# Designing a nanobody against a DUF924 protein

The target is a DUF924 domain-containing protein from Woeseiaceae, possibly one domain of a longer chain.

Target sequence: MNETTAADVLKFWFDDIEKVRWFKSDPDFDRELEERFGALLAAARNGELTDWCETASGYLALIIVLDQFSRNIFRGRADAFAADDQALQLTLDGIDKGIDEELTLEQRSFFYLPLRHAEDLVMQQLGLRKTRELNAAGYGSDKYALNHLQLIERFGRFPHRNRVLGRADTIEEAQYLADGSAGF

The site is a patch of helices and loops, mostly near the C-terminus, including Arg163 and the stretch from Ala174 to Phe184. The binder is a nanobody of 121 residues.

Starting sequence: QVQLVESGGGLVQAGDSLRLSCAASGLTFDDYIMGWFRQAPGREREFVASILWNGAAFYGTDSVKGRFAISRDNAKNTMYLQMNSLKPEDTAVYYCAAKEEYGEGRAFVYWGQGTQVTVSS

Modelled complex:
């Protein structure tokens, strides 16, 4: 039995760590997550934590484990994305059931991230709408949601995933990845 | 921990060639897009060239295209810029830079200290 609880996950993610760590590539942080939560992630992927969906907090914690911890623990490997469909289904089901409406604005921003991570235009459009609802309520900006949508509109997929997923770049994707004039 | 160190700069005559090197440490080199930038006095820093993990190369302006060649040796964690037919307007500090290929950001986040290239007439 896994001893880590949904409350442990939420405390760690929202209370224990500096929020800047959410947005940084940091090998020490990635290793810390793997050591502490690697077994939990495996259990979540195997469908062993469905009882966490009995509360809004548990529902969110499961999405964070599947969507966010995967990206830290498997950074630079295809397995970082392997649970994306599972996390996306939880997000869609949770929206349909109003689970997201029980969460704080900051918590909701993570509840919706699987939409932004989908290589699917309809999911990206829903993700942008949900982000803008948070913006209208005073939380965050639509910068990243809009950027992700624009990539899916332009390429149908995220070019930065091509190498780790074994997908050959198109010429236009390689130019996008290599373009140094856009931001330094 | 991450370090990018340029070498190979110097004072040369117009028409000469130089080869710049960038030695990288503290990163998994193969996971990075590598780039060269330059900055002349009083000017904004300018993109020169970049190179993907597999050797695909891209160049920033027509003025360097055909004269400069970027390359990388992943076994040696080193990137190169071969500069041929140098002109006085190529005078600048040249910077090595890196960004993760799988990262969502487009900005180069690691930078070297720069190496001076001076081309006299």
């Amino acid at each position: 039995m896994n001893e880590t609880t949904a409350a442990d996950v939420l405390k760690f993610w929202f209370d224990d760590i500096e929020k800047v760590r959410w947005f940084k590539s940091d090998p020490d942080f990635d290793r810390e997550l793997e050591e502490r939560f690697g077994a939990l992630l495996a259990a979540a992927r195997n469908g062993e934590l469905t009882d966490w969906c009995e509360t809004a907090s548990g529902y969110l914690a499961l999405i964070i484990v599947l969507d966010q911890f995967s990206r830290n623990i498997f950074r630079g490997r295809a397995d970082a994305f392997a649970a994306d469909d599972q996390a996306l289904q939880l997000t869609l089901d949770g929206i349909d059931k109003g689970i997201d409406e029980e969460l704080t604005l900051e918590q909701r921003s993570f509840f919706y991230l699987p939409l932004r991570h989908a290589e699917d235009l309809v999911m990206q459009q829903l993700g942008l709408r949900k982000t803008r609802e948070l913006n209208a309520a005073g939380y965050g900006s639509d910068k990243y949601a809009l950027n992700h949508l624009q990539l899916i509109e332009r390429f149908g997929r995220f070019p930065h995933r091509n190498r780790v997923l074994g997908r050959a770049d198109t010429i236009e994707e390689a130019q996008y990845l290599a373009d140094g004039s856009a931001g330094f | 921990q991450v370090q990018l160190v340029e070498s190979g700069g110097g004072l040369v005559q117009a028409g000469d060639s130089l080869r710049l090197s960038c030695a990288a440490s503290g990163l998994t080199f193969d996971d990075y897009i590598m780039g060269w930038f330059r900055q002349a006095p009083g000017r904004e820093r300018e993109f020169v060239a970049s190179i993907l993990w597999n050797g695909a190369a891209f160049y920033g302006t027509d003025s360097v295209k055909g004269r400069f060649a970027i390359s990388r040796d992943n076994a040696k964690n080193t990137m190169y810029l071969q500069m041929n037919s140098l002109k006085p307007e190529d005078t600048a500090v040249y910077y090595c830079a890196a960004k993760e290929e799988y990262g969502e950001g487009r900005a180069f986040v690691y930078w070297g200290q720069g190496t001076q290239v001076t081309v006299s007439s």

Nothing here was measured: the structures and all changes in binding are a model's predictions. Each round alters the parent sequence, meaning the best design so far. Substituted residues always belong to the nanobody, and numbering is sequential along each chain rather than following an antibody scheme.

## Round 1: Trp53Ser and Gly103Ala

Trp53 in CDR2 rests against the target's Arg163, while Gly103 in CDR3 grazes its His160. What follows from shrinking one and enlarging the other?

Result: The variant is expected to be a stronger binder and becomes the parent sequence. Ser53 hydrogen-bonds to Arg163, and Ala103 still only grazes His160. A small hydroxyl plausibly suits the arginine's polar tip, though neither substitution is tested alone.

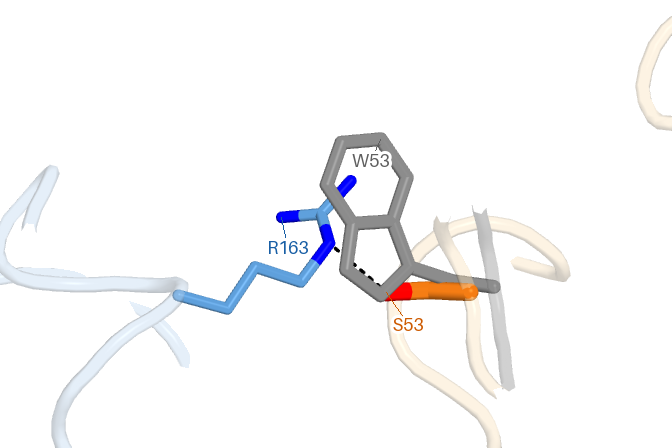
Trp53Ser beside Arg163, with the old side chain gray, the new one orange and target residues blue. The close-ups each come from a single predicted structure, whose polar contacts are dashed; the text counts only contacts that most of the models share.

## Round 2: Glu100Thr and Glu101Ser

In CDR3, Glu100 hydrogen-bonds to the target's Ser25, and Glu101 lies near its similarly charged Asp169. Does removing both acids help?

Result: A weaker binder is expected, so the parent sequence stays. Thr100 finds no lasting partner, and Ser101 only brushes the target's His160, Arg163 and Leu177. Any relief of repulsion seems outweighed by losing a contact without a firm replacement.

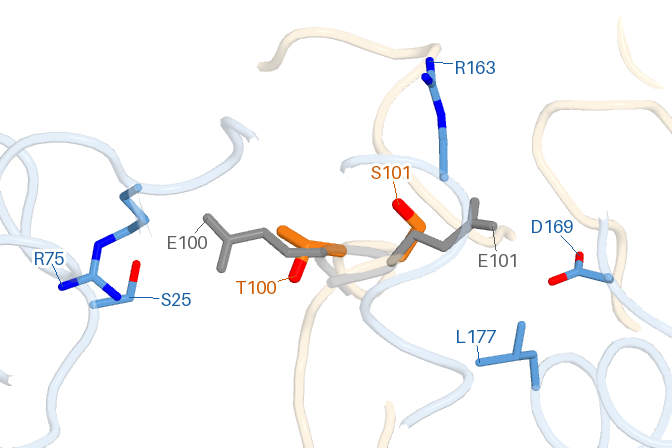
Glu100Thr and Glu101Ser with target Ser25, Arg75, Arg163, Asp169 and Leu177.

## Round 3: Glu101Tyr, Glu104Pro and Arg106Asn

Glu101 neighbors the target's Asp169. Glu104 hydrogen-bonds to target His148 and leans on His160, while Arg106 lies against target Tyr176 and Ala182 and forms a salt bridge with Asp179. How does CDR3 fare without these three charges?

Result: This design is expected to be a much weaker binder and is dropped. It cannot be placed reliably on the target. Proline lacks a hydrogen-bonding side chain and asparagine lacks arginine's reach and charge, so either could contribute.

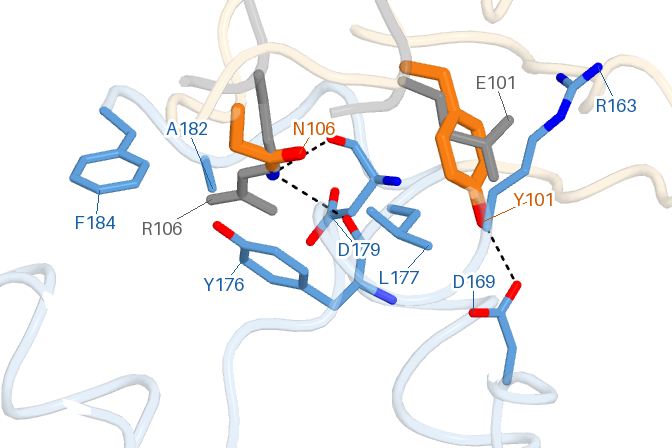
Glu101Tyr and Arg106Asn with target Arg163, Asp169, Tyr176, Asp179 and Ala182.

## Round 4: Ala57Ser and Ala107Gln

Neither Ala57 in CDR2 nor Ala107 in CDR3 keeps contact with the target. Do polar side chains here make a difference?

Result: The pair is expected to give a stronger binder, and both are carried forward. Gln107 settles against the target's Gly183, and the nanobody's Glu104 adds packing on target His148. Ser57 stays out of contact, which suggests, without proving, that the longer side chain at 107 matters more.

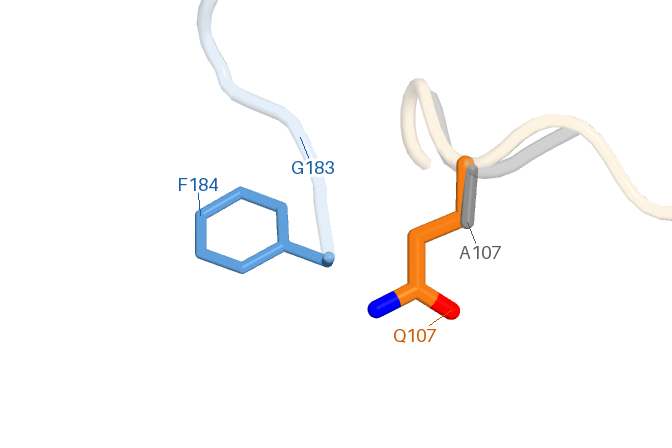
Ala107Gln beside target Gly183 and Phe184.

## Round 5: Asp30Ser and Glu100Asp

Asp30 in CDR1 hydrogen-bonds through its backbone to the target's Arg163, and Glu100 bonds to target Ser25. What do a serine and a shorter acid do?

Result: The expectation is a far weaker binder, with no trustworthy binding pose, and neither substitution is kept. Aspartate may fall short of Ser25, and serine removes negative charge near Arg163, but the cause is unresolved.

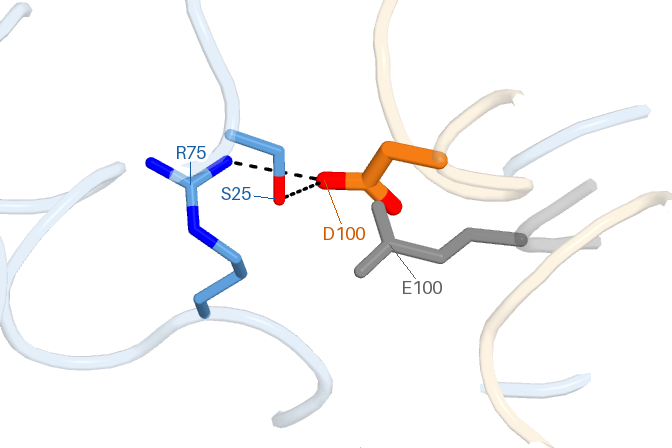
Glu100Asp with target Ser25 and Arg75.

## Round 6: Ser50Asp and Tyr102Trp

Ser50 in CDR2 hydrogen-bonds to the backbone of the target's Ala178. Tyr102 in CDR3 lies across target Arg75, Gly76 and Val164. What happens with an added charge and a larger ring?

Result: The parent sequence stays, as the variant is expected to be a much weaker binder. Its position on the target is uncertain. Aspartate may be a poor stand-in for a hydroxyl that can donate a hydrogen bond, and tryptophan may crowd its neighbors.

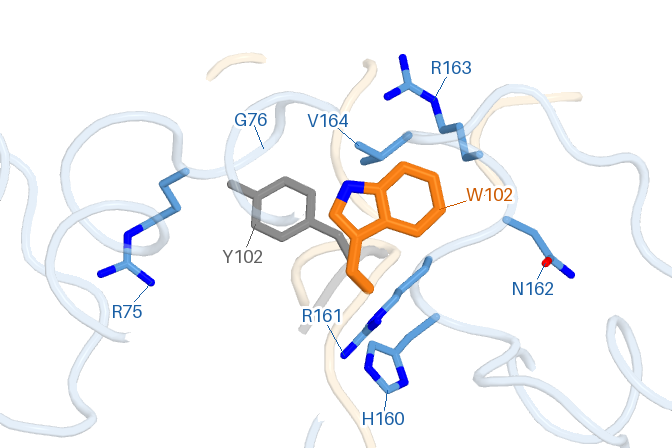
Tyr102Trp overlaid on the parent's pose, near target Arg75, Gly76 and Val164.

## Round 7: Glu100Leu, Tyr102Ser and Val109Asp

Glu100 bonds to the target's Ser25, and Tyr102 covers its Arg75, Gly76 and Val164. Val109, also in CDR3, has no regular partner. How does this reshuffling of polar and nonpolar groups fare?

Result: These substitutions are expected to make a stronger binder, which becomes the parent sequence. Leu100 packs against target Arg75, Ser102 lightly touches Gly76, His160 and Val164, and Asp109 makes no lasting contact. Leucine may take over the tyrosine's packing on Arg75, offering a replacement for the Ser25 bond that Thr100 did not. The three effects cannot be separated.

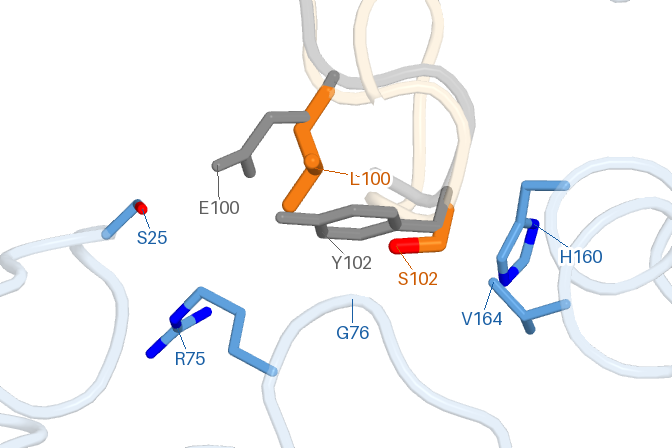
Glu100Leu and Tyr102Ser with target Ser25, Arg75, Gly76, His160 and Val164.

## Round 8: Ile33Val and Ser53Lys

Ile33 in CDR1 presses on the target's Leu177, and Ser53 bonds to its Arg163. What comes of trimming the first and making the second basic?

Result: A much weaker binder is expected, and the variant is discarded. No dependable pose emerges. Lysine could repel Arg163, while valine may loosen the hydrophobic fit against Leu177.

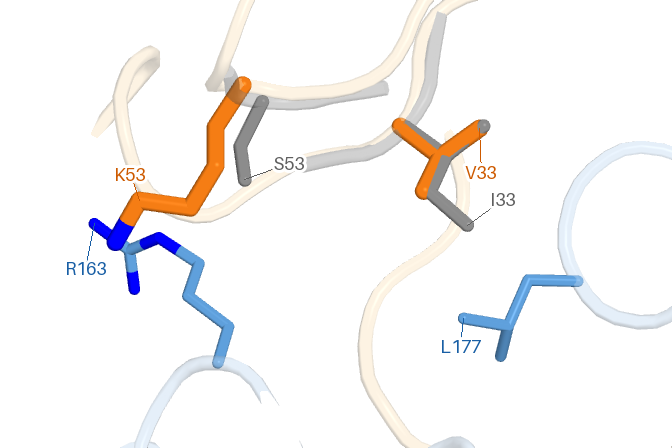
Ile33Val and Ser53Lys overlaid on the parent's pose, with target Arg163 and Leu177.

## Round 9: Ser50Ala and Phe58Leu

Ser50 bonds to the target's Ala178 backbone, and Phe58 in CDR2 covers target Ala174, Gln175 and Ala178. How do aliphatic side chains compare?

Result: This version is expected to be a far weaker binder and is not kept. Its docking is uncertain. Alanine cannot make the side-chain hydrogen bond, and leucine lacks a flat ring, so both may loosen the hold on this helix.

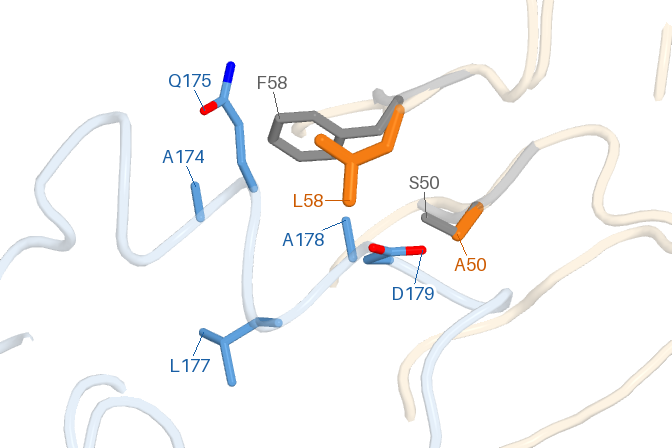
Ser50Ala and Phe58Leu overlaid on the parent's pose, with target Ala174, Gln175 and Ala178.

## Round 10: Glu101Asn and Ser102Phe

Glu101 now rests on the target's Arg163, still near Asp169. Ser102 skims target Gly76, His160 and Val164. What do a neutral amide and an aromatic ring bring?

Result: They are expected to yield a much weaker binder, without a reliable pose, and are dropped. Glutamate's attraction to Arg163 may outweigh its repulsion from Asp169. An earlier parent accommodates tyrosine at 102, so ring size alone is an unlikely explanation, although Leu100 may now compete for space.

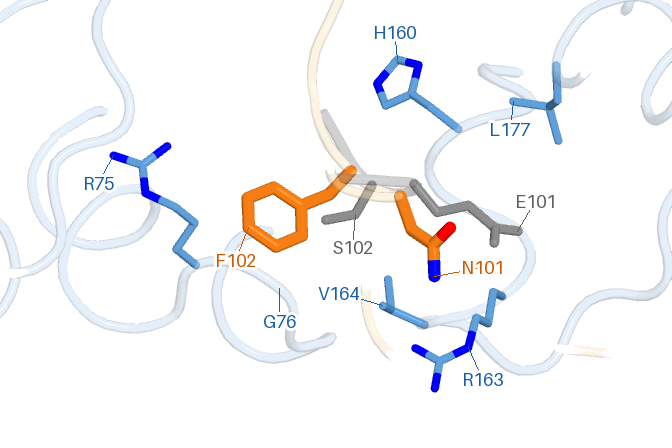
Glu101Asn and Ser102Phe overlaid on the parent's pose, near target Gly76, His160, Arg163 and Val164.

## Round 11: Phe58Tyr and Arg106Glu

Phe58 covers the target's Ala174, Gln175 and Ala178. Arg106 now packs against target Tyr176, Ala182 and Phe184, hydrogen-bonds to the backbones of Tyr176 and Phe184, and pairs backbone to backbone with Gly183. What is the effect of an extra hydroxyl and a reversed charge?

Result: The variant is expected to be a far weaker binder, leaving the parent sequence unchanged. It has no convincing pose. Glutamate cannot donate arginine's side-chain hydrogen bonds, which is a likely cause, though Tyr58 may contribute.

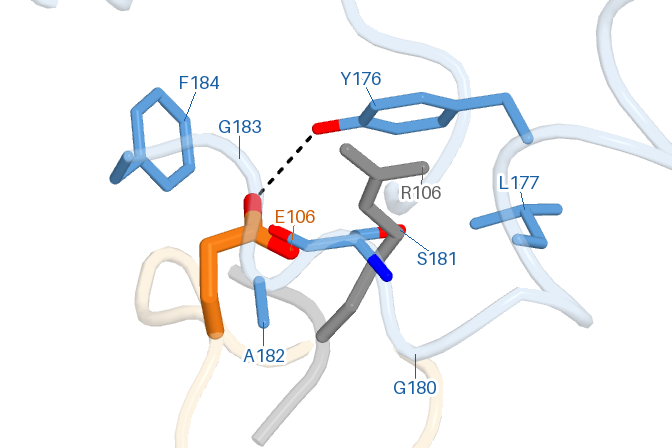
Arg106Glu with target Tyr176, Ala182, Gly183 and Phe184.

## Round 12: Ser53Thr, Glu104His and Gly105Ile

Ser53 bonds to the target's Arg163. Glu104 bonds to target His148 and packs against both it and His160, while Gly105 in CDR3 skims target Gly183 and Phe184. How does extra bulk at all three positions fare?

Result: Again a much weaker binder is expected, and all three are rejected. With the pose in doubt, the reasons are tentative: histidine removes an acid that suits the target's histidines, and isoleucine may restrict a bend that glycine allows.

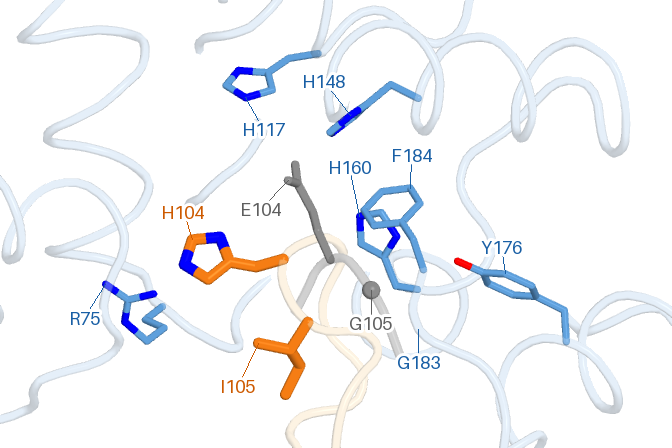
Glu104His and Gly105Ile overlaid on the parent's pose, with target His148, His160, Gly183 and Phe184.

## Round 13: Leu52Ile, Gly105Ala and Arg106Tyr

Leu52 in CDR2 nestles against the target's Ala174, Leu177 and Ala178. Gly105 skims target Gly183 and Phe184, and Arg106 bonds and packs along Tyr176 and the terminal loop. What changes with an isomer, a methyl group and a ring?

Result: The design is expected to be a far weaker binder and is set aside. Ile52 keeps leucine's contacts, but Ala105 loses touch and Tyr106 only brushes target Asn147, Tyr176, Ala182 and Gly183. The nanobody's Glu104 gains a salt bridge to target Arg161 but stops packing on His148. Its Phe37 and Glu101 also lose packing on target Gly180 and Arg163, respectively. This pattern suggests a displaced CDR3.

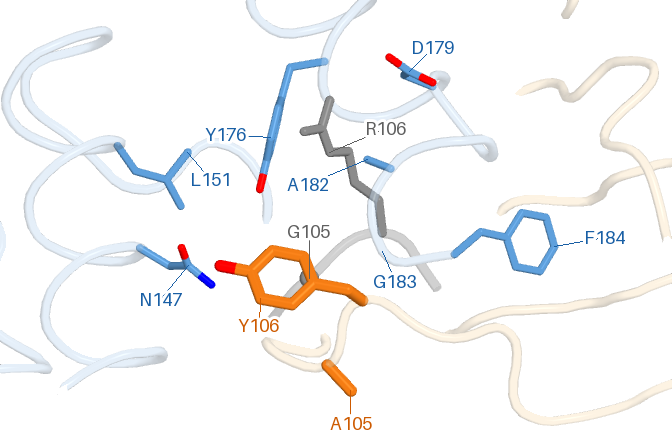
Gly105Ala and Arg106Tyr with target Asn147, Tyr176, Ala182, Gly183 and Phe184.

## Round 14: Asp31Gln, Leu52Gly and Gly105Ile

Asp31 in CDR1 forms a salt bridge with the target's Arg163. Leu52 sits against target Ala174, Leu177 and Ala178, and Gly105 skims Gly183 and Phe184. What follows from neutralizing the acid and moving bulk from CDR2 to CDR3?

Result: The parent sequence stands, since this is expected to be a much weaker binder. Gln31 merely grazes target Gly76 and Arg163, Gly52 grazes Ala178, and Ile105 packs on Tyr144. The nanobody's Ser50, Glu101 and Glu104 gain contacts with the target's Gly180 backbone, Leu177 and Arg71, respectively. Its Ile33, Phe37 and Phe58 lose packing on target Leu177, Gly180 and Ala178. The new contacts apparently cannot repay the lost salt bridge and hydrophobic fit.

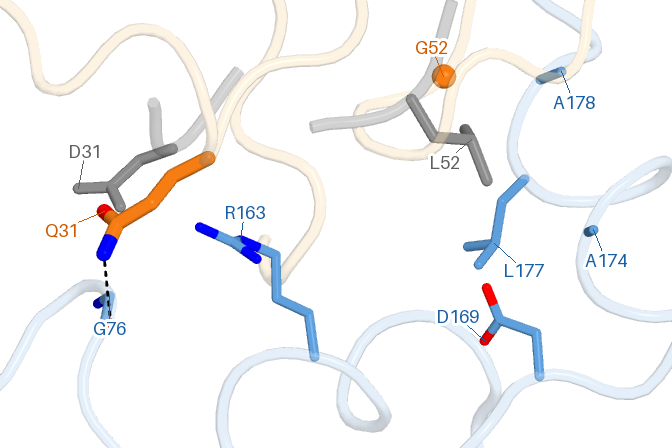
Asp31Gln and Leu52Gly with target Gly76, Arg163, Ala174, Leu177 and Ala178.

## Round 15: Leu52Phe and Gly105Leu

Leu52 fits against the target's Ala174, Leu177 and Ala178, and Gly105 lightly touches its Gly183 and Phe184. What do larger hydrophobic side chains do here?

Result: A far weaker binder is expected, with no credible pose, so neither is kept. Phenylalanine may overfill the space beside the helix, and leucine, like the other replacements at 105, may hinder the bend of CDR3.

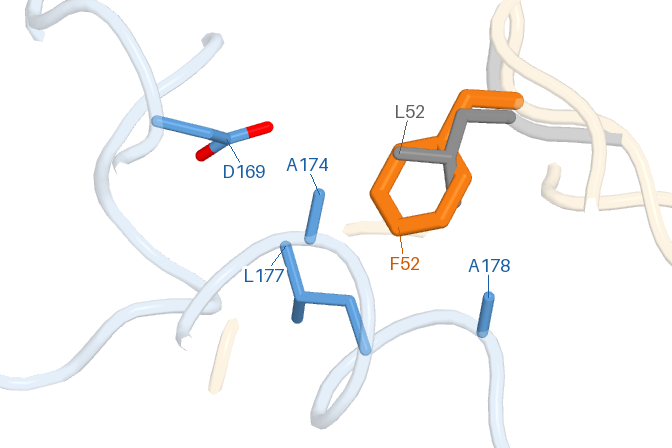
Leu52Phe overlaid on the parent's pose, with target Ala174, Leu177 and Ala178.

## The final design

The best design comes from round 7 and carries Trp53Ser, Ala57Ser, Glu100Leu, Tyr102Ser, Gly103Ala, Ala107Gln and Val109Asp. It is expected to be a much stronger binder than the starting nanobody, and its interface is predicted with confidence.

Final sequence: QVQLVESGGGLVQAGDSLRLSCAASGLTFDDYIMGWFRQAPGREREFVASILSNGASFYGTDSVKGRFAISRDNAKNTMYLQMNSLKPEDTAVYYCAAKLESAEGRQFDYWGQGTQVTVSS

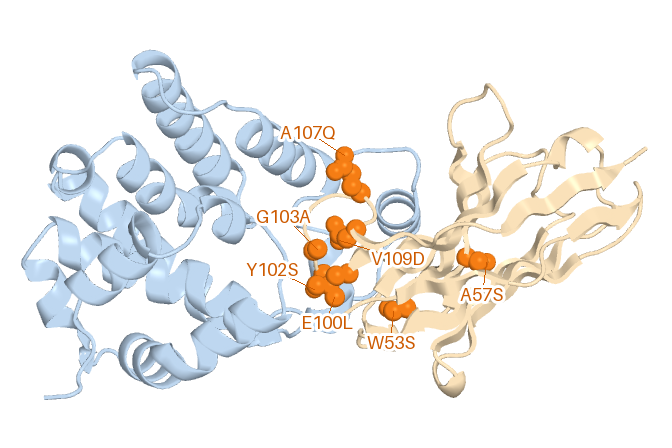
The final complex, with the target pale blue, the nanobody pale orange and side chains that differ from the start as orange spheres.

## What this target wants

Against the target helix from Ala174 to Ala178, the predictions favor hydrophobic Ile33, Leu52 and Phe58 on the nanobody, plus the hydroxyl of Ser50. Framework Phe37 and Phe47 cover the adjoining target Gly180. Around target Arg163, they favor the nanobody's acidic Asp30, Asp31 and Glu101 with a small, polar Ser53.

In CDR3, the favored arrangement puts Leu100 against target Arg75, acidic Glu104 between target His148 and His160, and flexible Gly105 before a long, hydrogen-bonding Arg106. Arg106 and Gln107 together hold the target's terminal loop.

The predictions argue against positive charge beside Arg163, removing the acids at 101 or 104, adding a side chain at 105, and replacing Ser50 or Arg106. Because every round combines substitutions, these preferences are inferences from patterns rather than isolated effects.